Design review of a minibinder against a helix-turn-helix conjugative transposon-like protein

The target is a helix-turn-helix conjugative transposon-like domain-containing protein from Bacillota, possibly a single domain of it.

Target sequence: MRNRKNQNELFSQNVRKSIFGSKQKLKTKTILLAVSGDTEALMEVVDTYKPYIEKLSMRVVMDENGHCREMVDETVKRSLEVGLIAAIMKFHPYI

The site is a largely hydrophobic helical surface including Tyr49, Tyr52, Leu56, Leu80 and Leu84. It is bordered by a basic stretch from Arg16 to Thr28 and by the tail from Phe91 to Ile95.

The binder has 83 residues and meets this site with its first and third helices.

Starting sequence: SVELAINQFLIPFPLLVKKVEISDKKKNEEVKQKLFQIVMDFISEVKEKKESLTEEELEEMFEEYVEEMEEMVEEYEEEAAEQ

A model of the two together, with the target as the first chain:
């Protein structure tokens, strides 16, 4: 059974709910500008999804006292940010 | 509109695909194809229920499909780490 997922599930659920709520801030105009390469719109989209990007960039590390904690892996975070920008500029709506 | 909402909900997909690419393990292409299928299933369900979906129902569906994609990526990363 996946008992460890209960705490990670609550964190993931809260991050996903934040992304869904942020949908209201990213109106059609902003998305269309980002797809066409507008730098300010691209940054707005990236900033909107920043909590989710950071969640995906987490890795578990052990600190000097032997305690496990999650930390953002900045290399992974930057790779995800660049990857999102590239995907947005190639984005084709499936509808 | 529902179409734009669907497009915004698909943004977790490119992030998860990129995360799979960063790992770059044996099942890379198989996992990416499975992630794509999950997205297509989400789109199909939303289109099928389009007029009957409330904003809360759409959010719940989004969370379920994204969770499935996240679990698949986590399992992939756990397997690949022990090569």
């Amino acid at each position: 059974m996946r008992n460890r997922k209960n705490q990670n599930e609550l964190f993931s659920q809260n991050v996903r709910k934040s992304i869904f709520g942020s949908k209201q801030k990213l109106k059609t105009k902003t998305i269309l500008l980002a797809v066409s390469g507008d730098t300010e719109a691209l940054m707005e989209v990236v900033d909107t999804y920043k909590p989710y990007i950071e969640k995906l960039s987490m890795r578990v590390v052990m600190d000097e006292n032997g305690h496990c904690r999650e930390m953002v892996d900045e290399t992974v975070k930057r790779s995800l940010e660049v990857g999102l920008i590239a995907a947005i500029m190639k984005f084709h709506p499936y509808i | 509109s529902v179409e734009l909402a669907i497009n915004q909900f698909l943004i977790p997909f490119p992030l998860l695909v990129k995360k799979v690419e960063i790992s770059d393990k044996k099942k890379n292409e198989e996992v990416k194809q499975k992630l794509f299928q999950i997205v297509m299933d989400f789109i199909s369900e939303v289109k099928e229920k389009k007029e009957s979906l409330t904003e809360e129902e759409l959010e719940e569906m989004f969370e379920e499909y994204v969770e499935e994609m996240e679990e698949m990526v986590e399992e992939y990363e756990e397997e690949a780490a022990e090569q």

All structures and binding outcomes here are computed, not measured. Each mutant is built on and compared with the baseline, the best design so far.

1. P14A replaces a first-helix proline that rests against target Ala87. It is predicted to help binding and becomes the baseline. Ala14 only grazes Ala87, while binder Asn7 gains contact with target Ile31. Alanine probably suits the helix better by restoring a backbone hydrogen-bond donor.

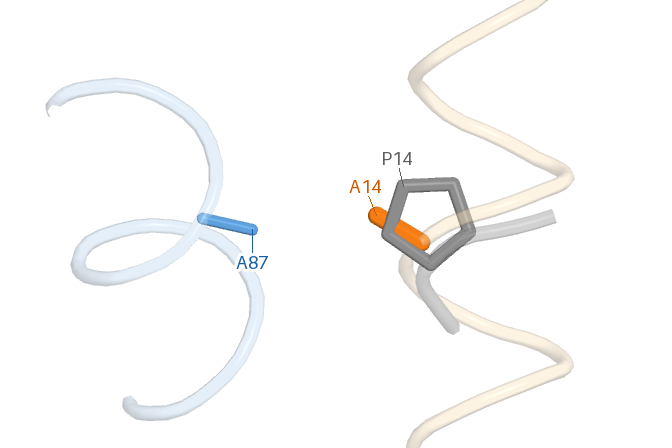
P14A beside target Ala87, with the old side chain gray, the new one orange and target residues blue. Here and below, any dashes link polar atoms that lie close in one sampled model; only those that persist from model to model count as bonds in the text.

2. Q8H replaces a glutamine hydrogen-bonded to the backbone of target Leu26. Carrying it, the binder is essentially unchanged in predicted binding, so the baseline stays. His8 touches Leu26 without the bond, and that packing may offset the loss.

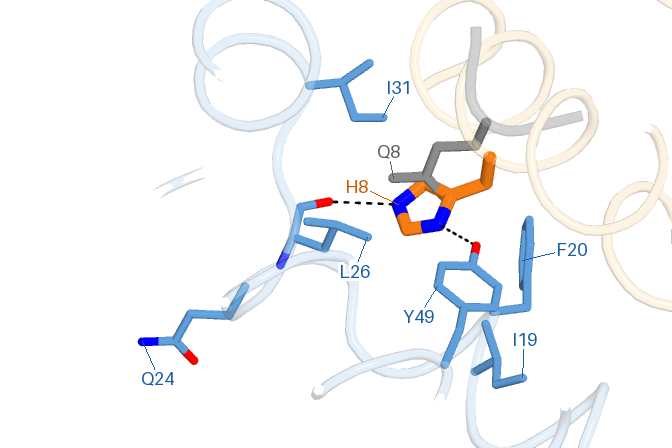
Q8H with target Leu26, Ile31 and Tyr49.

3. P12V changes the proline lying against target Tyr52. Predicted affinity is about the same, and Pro12 stays. Valine also contacts Tyr52, suggesting that either small nonpolar side chain serves.

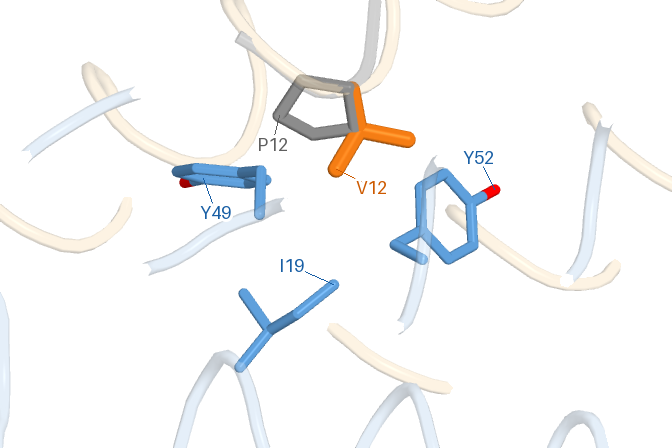
P12V with target Ile19, Tyr49 and Tyr52.

4. L4N replaces a leucine touching target Lys27. The prediction is an improvement, and it is carried forward. Asn4 hydrogen-bonds to the backbone of target Leu26, and binder Gln8 now nestles against that leucine. Exposed loop backbone likely favors a polar partner.

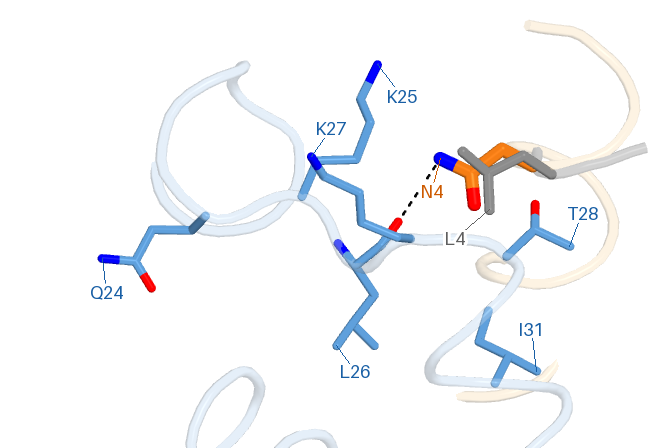
L4N with target Leu26, Lys27 and Thr28.

5. Q8W enlarges the glutamine that touches and bonds to target Leu26. Modelled affinity moves downward, and the substitution is dropped. Trp8 reaches target Lys23, Leu26, Ile31 and Tyr49, but binder positions 4 and 8 both lose their bonds to the Leu26 backbone. The added packing apparently cannot replace them.

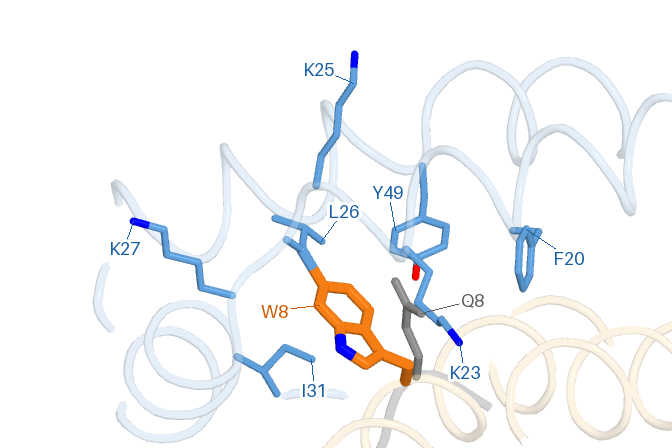
Q8W with target Lys23, Leu26, Ile31 and Tyr49.

6. L58I+F62L+E71D alters the third helix, where Leu58 has no steady partner, Phe62 meets target Phe20, and Glu71 lies by target Lys5 and Glu9. The set is predicted to hurt binding and is discarded. Leu62 still meets Phe20, Ile58 and Asp71 make no lasting contact, and binder Asn4 loses its hydrogen bond. Losing the aromatic pairing may matter, but no substitution is isolated.

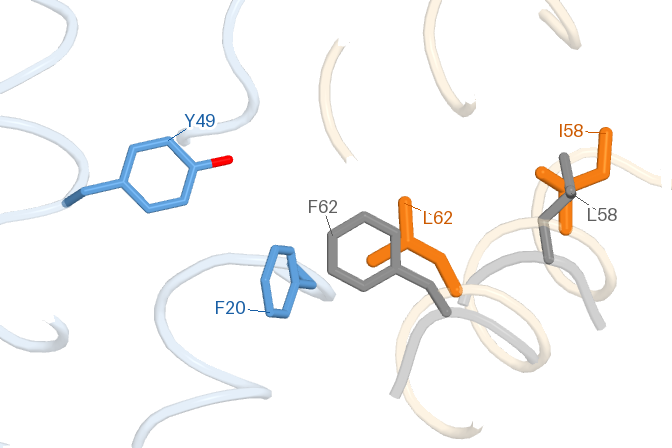
F62L and L58I with target Phe20 and Tyr49.

7. E59I+F62W+E70S changes two residues touching target Phe20, plus Glu70, which forms a salt bridge with target Arg16 and a hydrogen bond with target Tyr52. Carrying these, the binder is severely impaired in predicted binding, and the baseline stands. Ile59 and Trp62 still reach Phe20, but Ser70 makes neither polar link. That loss is a plausible cause, though the other substitutions may contribute.

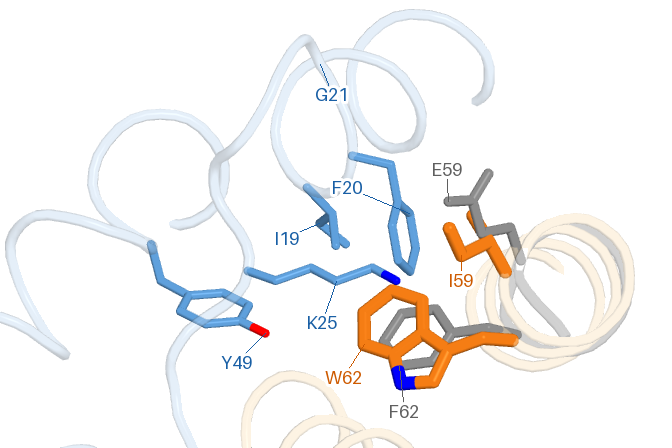
E59I and F62W with target Ile19 and Phe20.

8. Q8N shortens the glutamine bonded to the backbone of target Leu26. Predicted affinity is improved, giving a new baseline. Asn8 keeps that bond and adds one to target Tyr49, while binder Asn4 switches to target Thr28, which binder Asn7 also bonds. The shorter amide seems to fit this polar network better than glutamine or either ring.

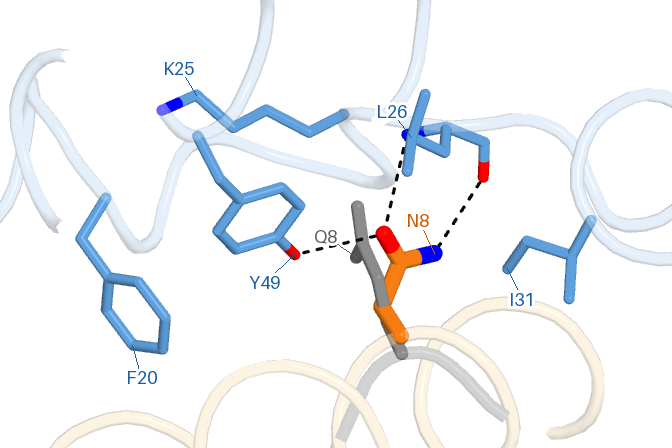
Q8N with target Lys25, Leu26 and Tyr49.

9. E63D shortens a glutamate with no steady target contact. The computed result is a neutral change, which is not kept. Asp63 only brushes target Arg16 and Phe20, probably too lightly to matter.

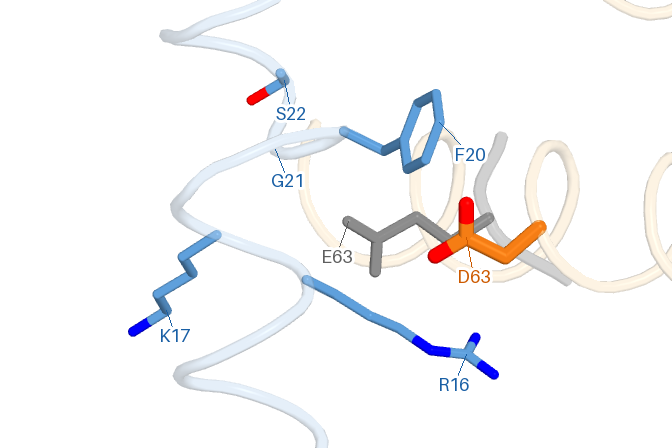
E63D with target Arg16, Lys17 and Phe20.

10. E63K reverses the charge of the same unengaged glutamate. Predicted affinity hardly moves, and Glu63 stays. Lys63 just skims target Arg16, suggesting a peripheral position that tolerates either charge.

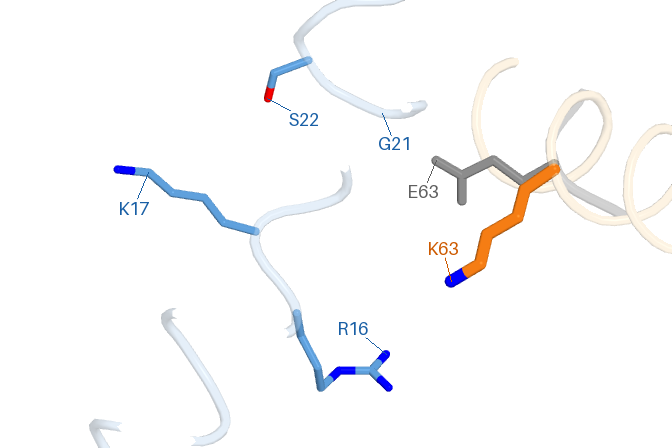
E63K with target Arg16 and Lys17.

11. E59D shortens a glutamate that now touches target Gly21 and pairs with target Lys23. It makes no clear difference to predicted binding and is set aside. Asp59 pairs with target Lys25 instead, apparently an even trade of salt bridges.

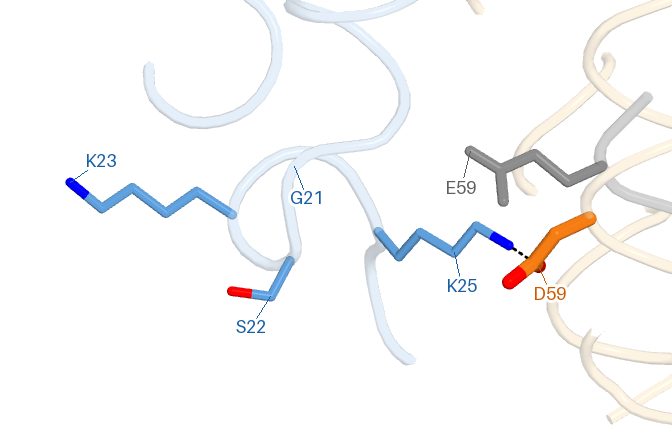
E59D with target Gly21, Lys23 and Lys25.

12. P12I+E55L+E59F replaces the proline against target Phe20 and Tyr52 and the glutamates bonded to target Gln24 and Lys23. The prediction is a major setback, and the mutant is rejected. No reliable bound arrangement emerges, so contacts cannot explain the result.

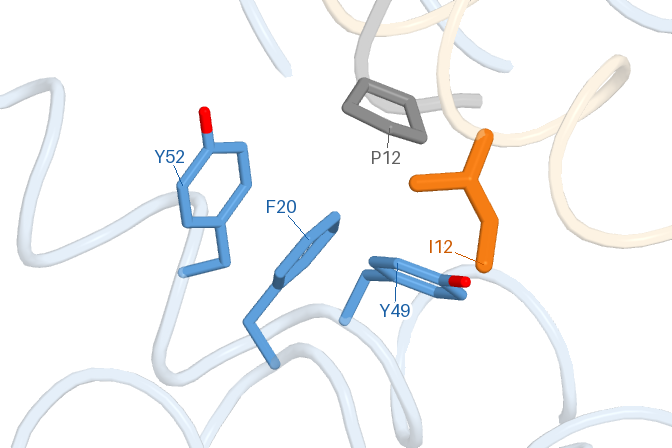
P12I laid onto the earlier design's pose, with target Phe20, Tyr49 and Tyr52.

13. I6V+L10V+L16H changes first-helix residues resting on target Tyr94, Phe91 and Leu56, respectively. Modelled affinity falls sharply, and the baseline stays. Val10 and His16 keep their partners, and His16 adds a bond to target Tyr52. However, Val6 disengages, and binder Asn7 and Ile11 lose contacts with the target's tail. A looser hold there may be responsible, although the three effects cannot be separated.

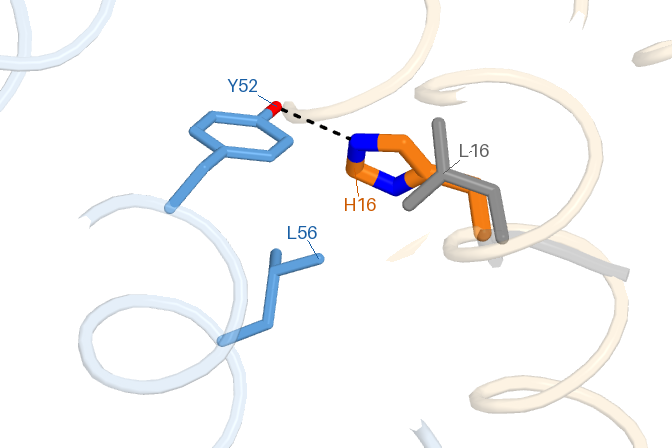
L16H with target Tyr52 and Leu56.

14. E3Q neutralizes a glutamate touching target Ile95. It is not expected to change binding appreciably and is not kept. Gln3 contacts target Thr28 and Tyr94 and bonds to the latter's backbone. Binder Glu59 loses its salt bridge, perhaps cancelling any gain.

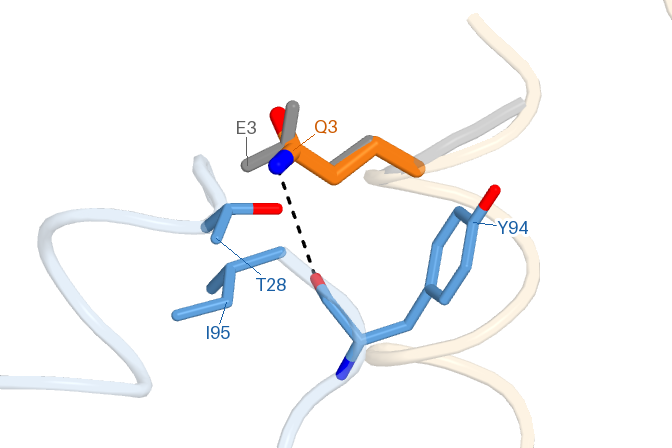
E3Q with target Thr28, Tyr94 and Ile95.

15. E3R+E59D+E67A replaces glutamates that respectively touch target Ile95, pair with target Lys23 and graze target Lys17. Carrying all three, the binder is improved in predicted binding and becomes the baseline. Arg3 spans target Thr28, Tyr94 and Ile95, Asp59 bonds to target Lys25 and the Ser22 backbone, and Ala67 has no steady partner. Since E59D alone is neutral, the gain probably involves Arg3's wider packing or the reduced negative charge.

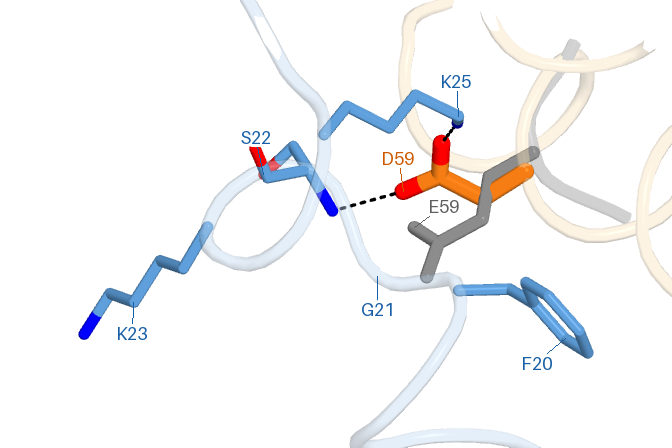
E59D with target Ser22, Lys23 and Lys25.

16. L10Q+A14G+K47V changes two residues against target Phe91 and a second-helix lysine against target Tyr94. Predicted affinity is compromised, and the set is dropped. Gln10 keeps Phe91 and bonds to the backbone of target His92, but Gly14 and Val47 scarcely reach the target. Thinner packing and glycine's flexibility could both contribute.

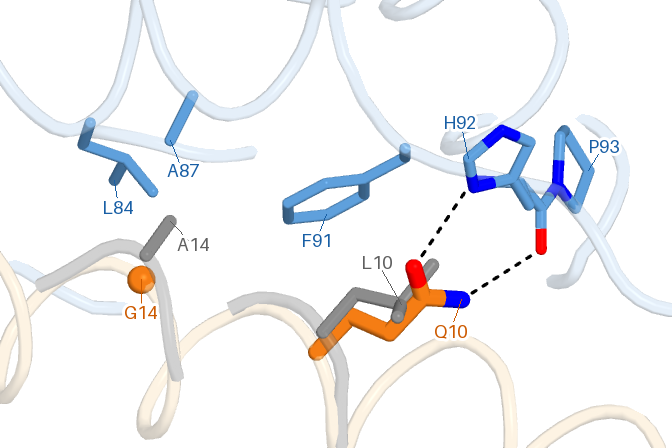
L10Q and A14G with target Ala87, Phe91 and His92.

17. A67E restores glutamate where alanine has no steady contact. The predicted change is neutral, so Ala67 stays. Glu67 touches target Arg16 but also sits near target Glu9, so attraction and repulsion may balance.

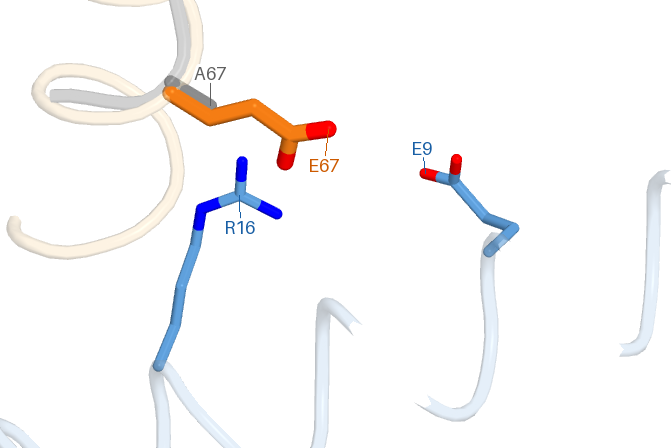
A67E with target Glu9 and Arg16.

18. D59E lengthens the aspartate bonded to target Ser22 and Lys25. Computed affinity holds roughly level, and Asp59 stays. Glu59 touches Ser22 but makes neither bond, so those bonds appear dispensable. With both reversions neutral, Arg3 is the likeliest source of mutant 15's gain, though E3R is never tested alone.

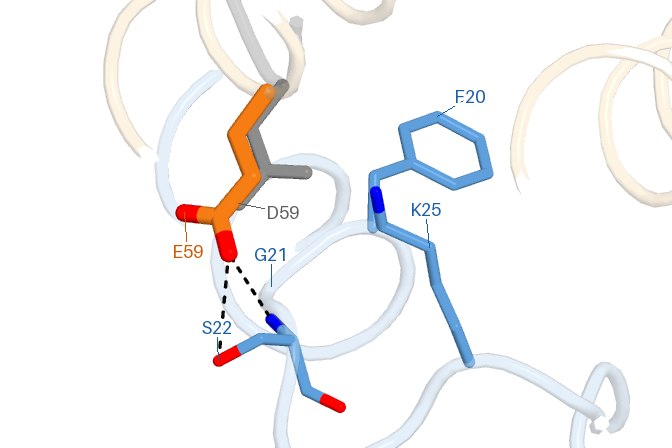
D59E with target Ser22 and Lys25.

The best design is mutant 15, which carries E3R+L4N+Q8N+P14A+E59D+E67A. It is predicted to bind far better than the start, with a confidently modelled interface.

Final sequence: SVRNAINNFLIPFALLVKKVEISDKKKNEEVKQKLFQIVMDFISEVKEKKESLTEEELDEMFEEYVAEMEEMVEEYEEEAAEQ

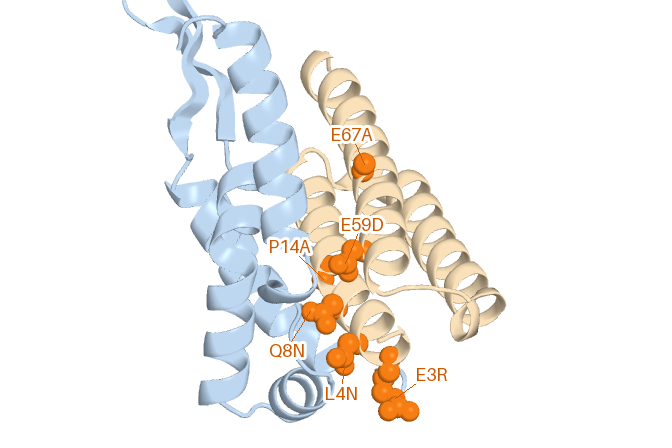
The final complex, with the target pale blue, the binder pale orange and side chains that differ from the start as orange spheres.

The predictions favor a first helix with a nonpolar middle and a polar beginning. Binder Ile11 and Leu15, never varied, cover the surface around target Tyr49, Tyr52 and Leu84, while binder Ile6, Leu10 and Ala14 meet the aromatic tail and binder Leu16 meets target Leu56. The clearest preferences are alanine over proline at binder position 14 and asparagines at 4 and 8, which hydrogen-bond around target Leu26, Thr28 and Tyr49. Arginine at position 3 probably helps.

On the third helix, the favored designs keep Phe62 against target Phe20 and Glu70 bonded to target Tyr52 and a nearby basic residue. Binder position 59 accepts either acid, and 63 and 67 tolerate the changes tried. The predictions argue against tryptophan at position 8. Less certainly, because the substitutions come in groups, they also argue against trimming the side chains that meet the tail, replacing Phe62 or Glu70, and making positions 55 and 59 hydrophobic.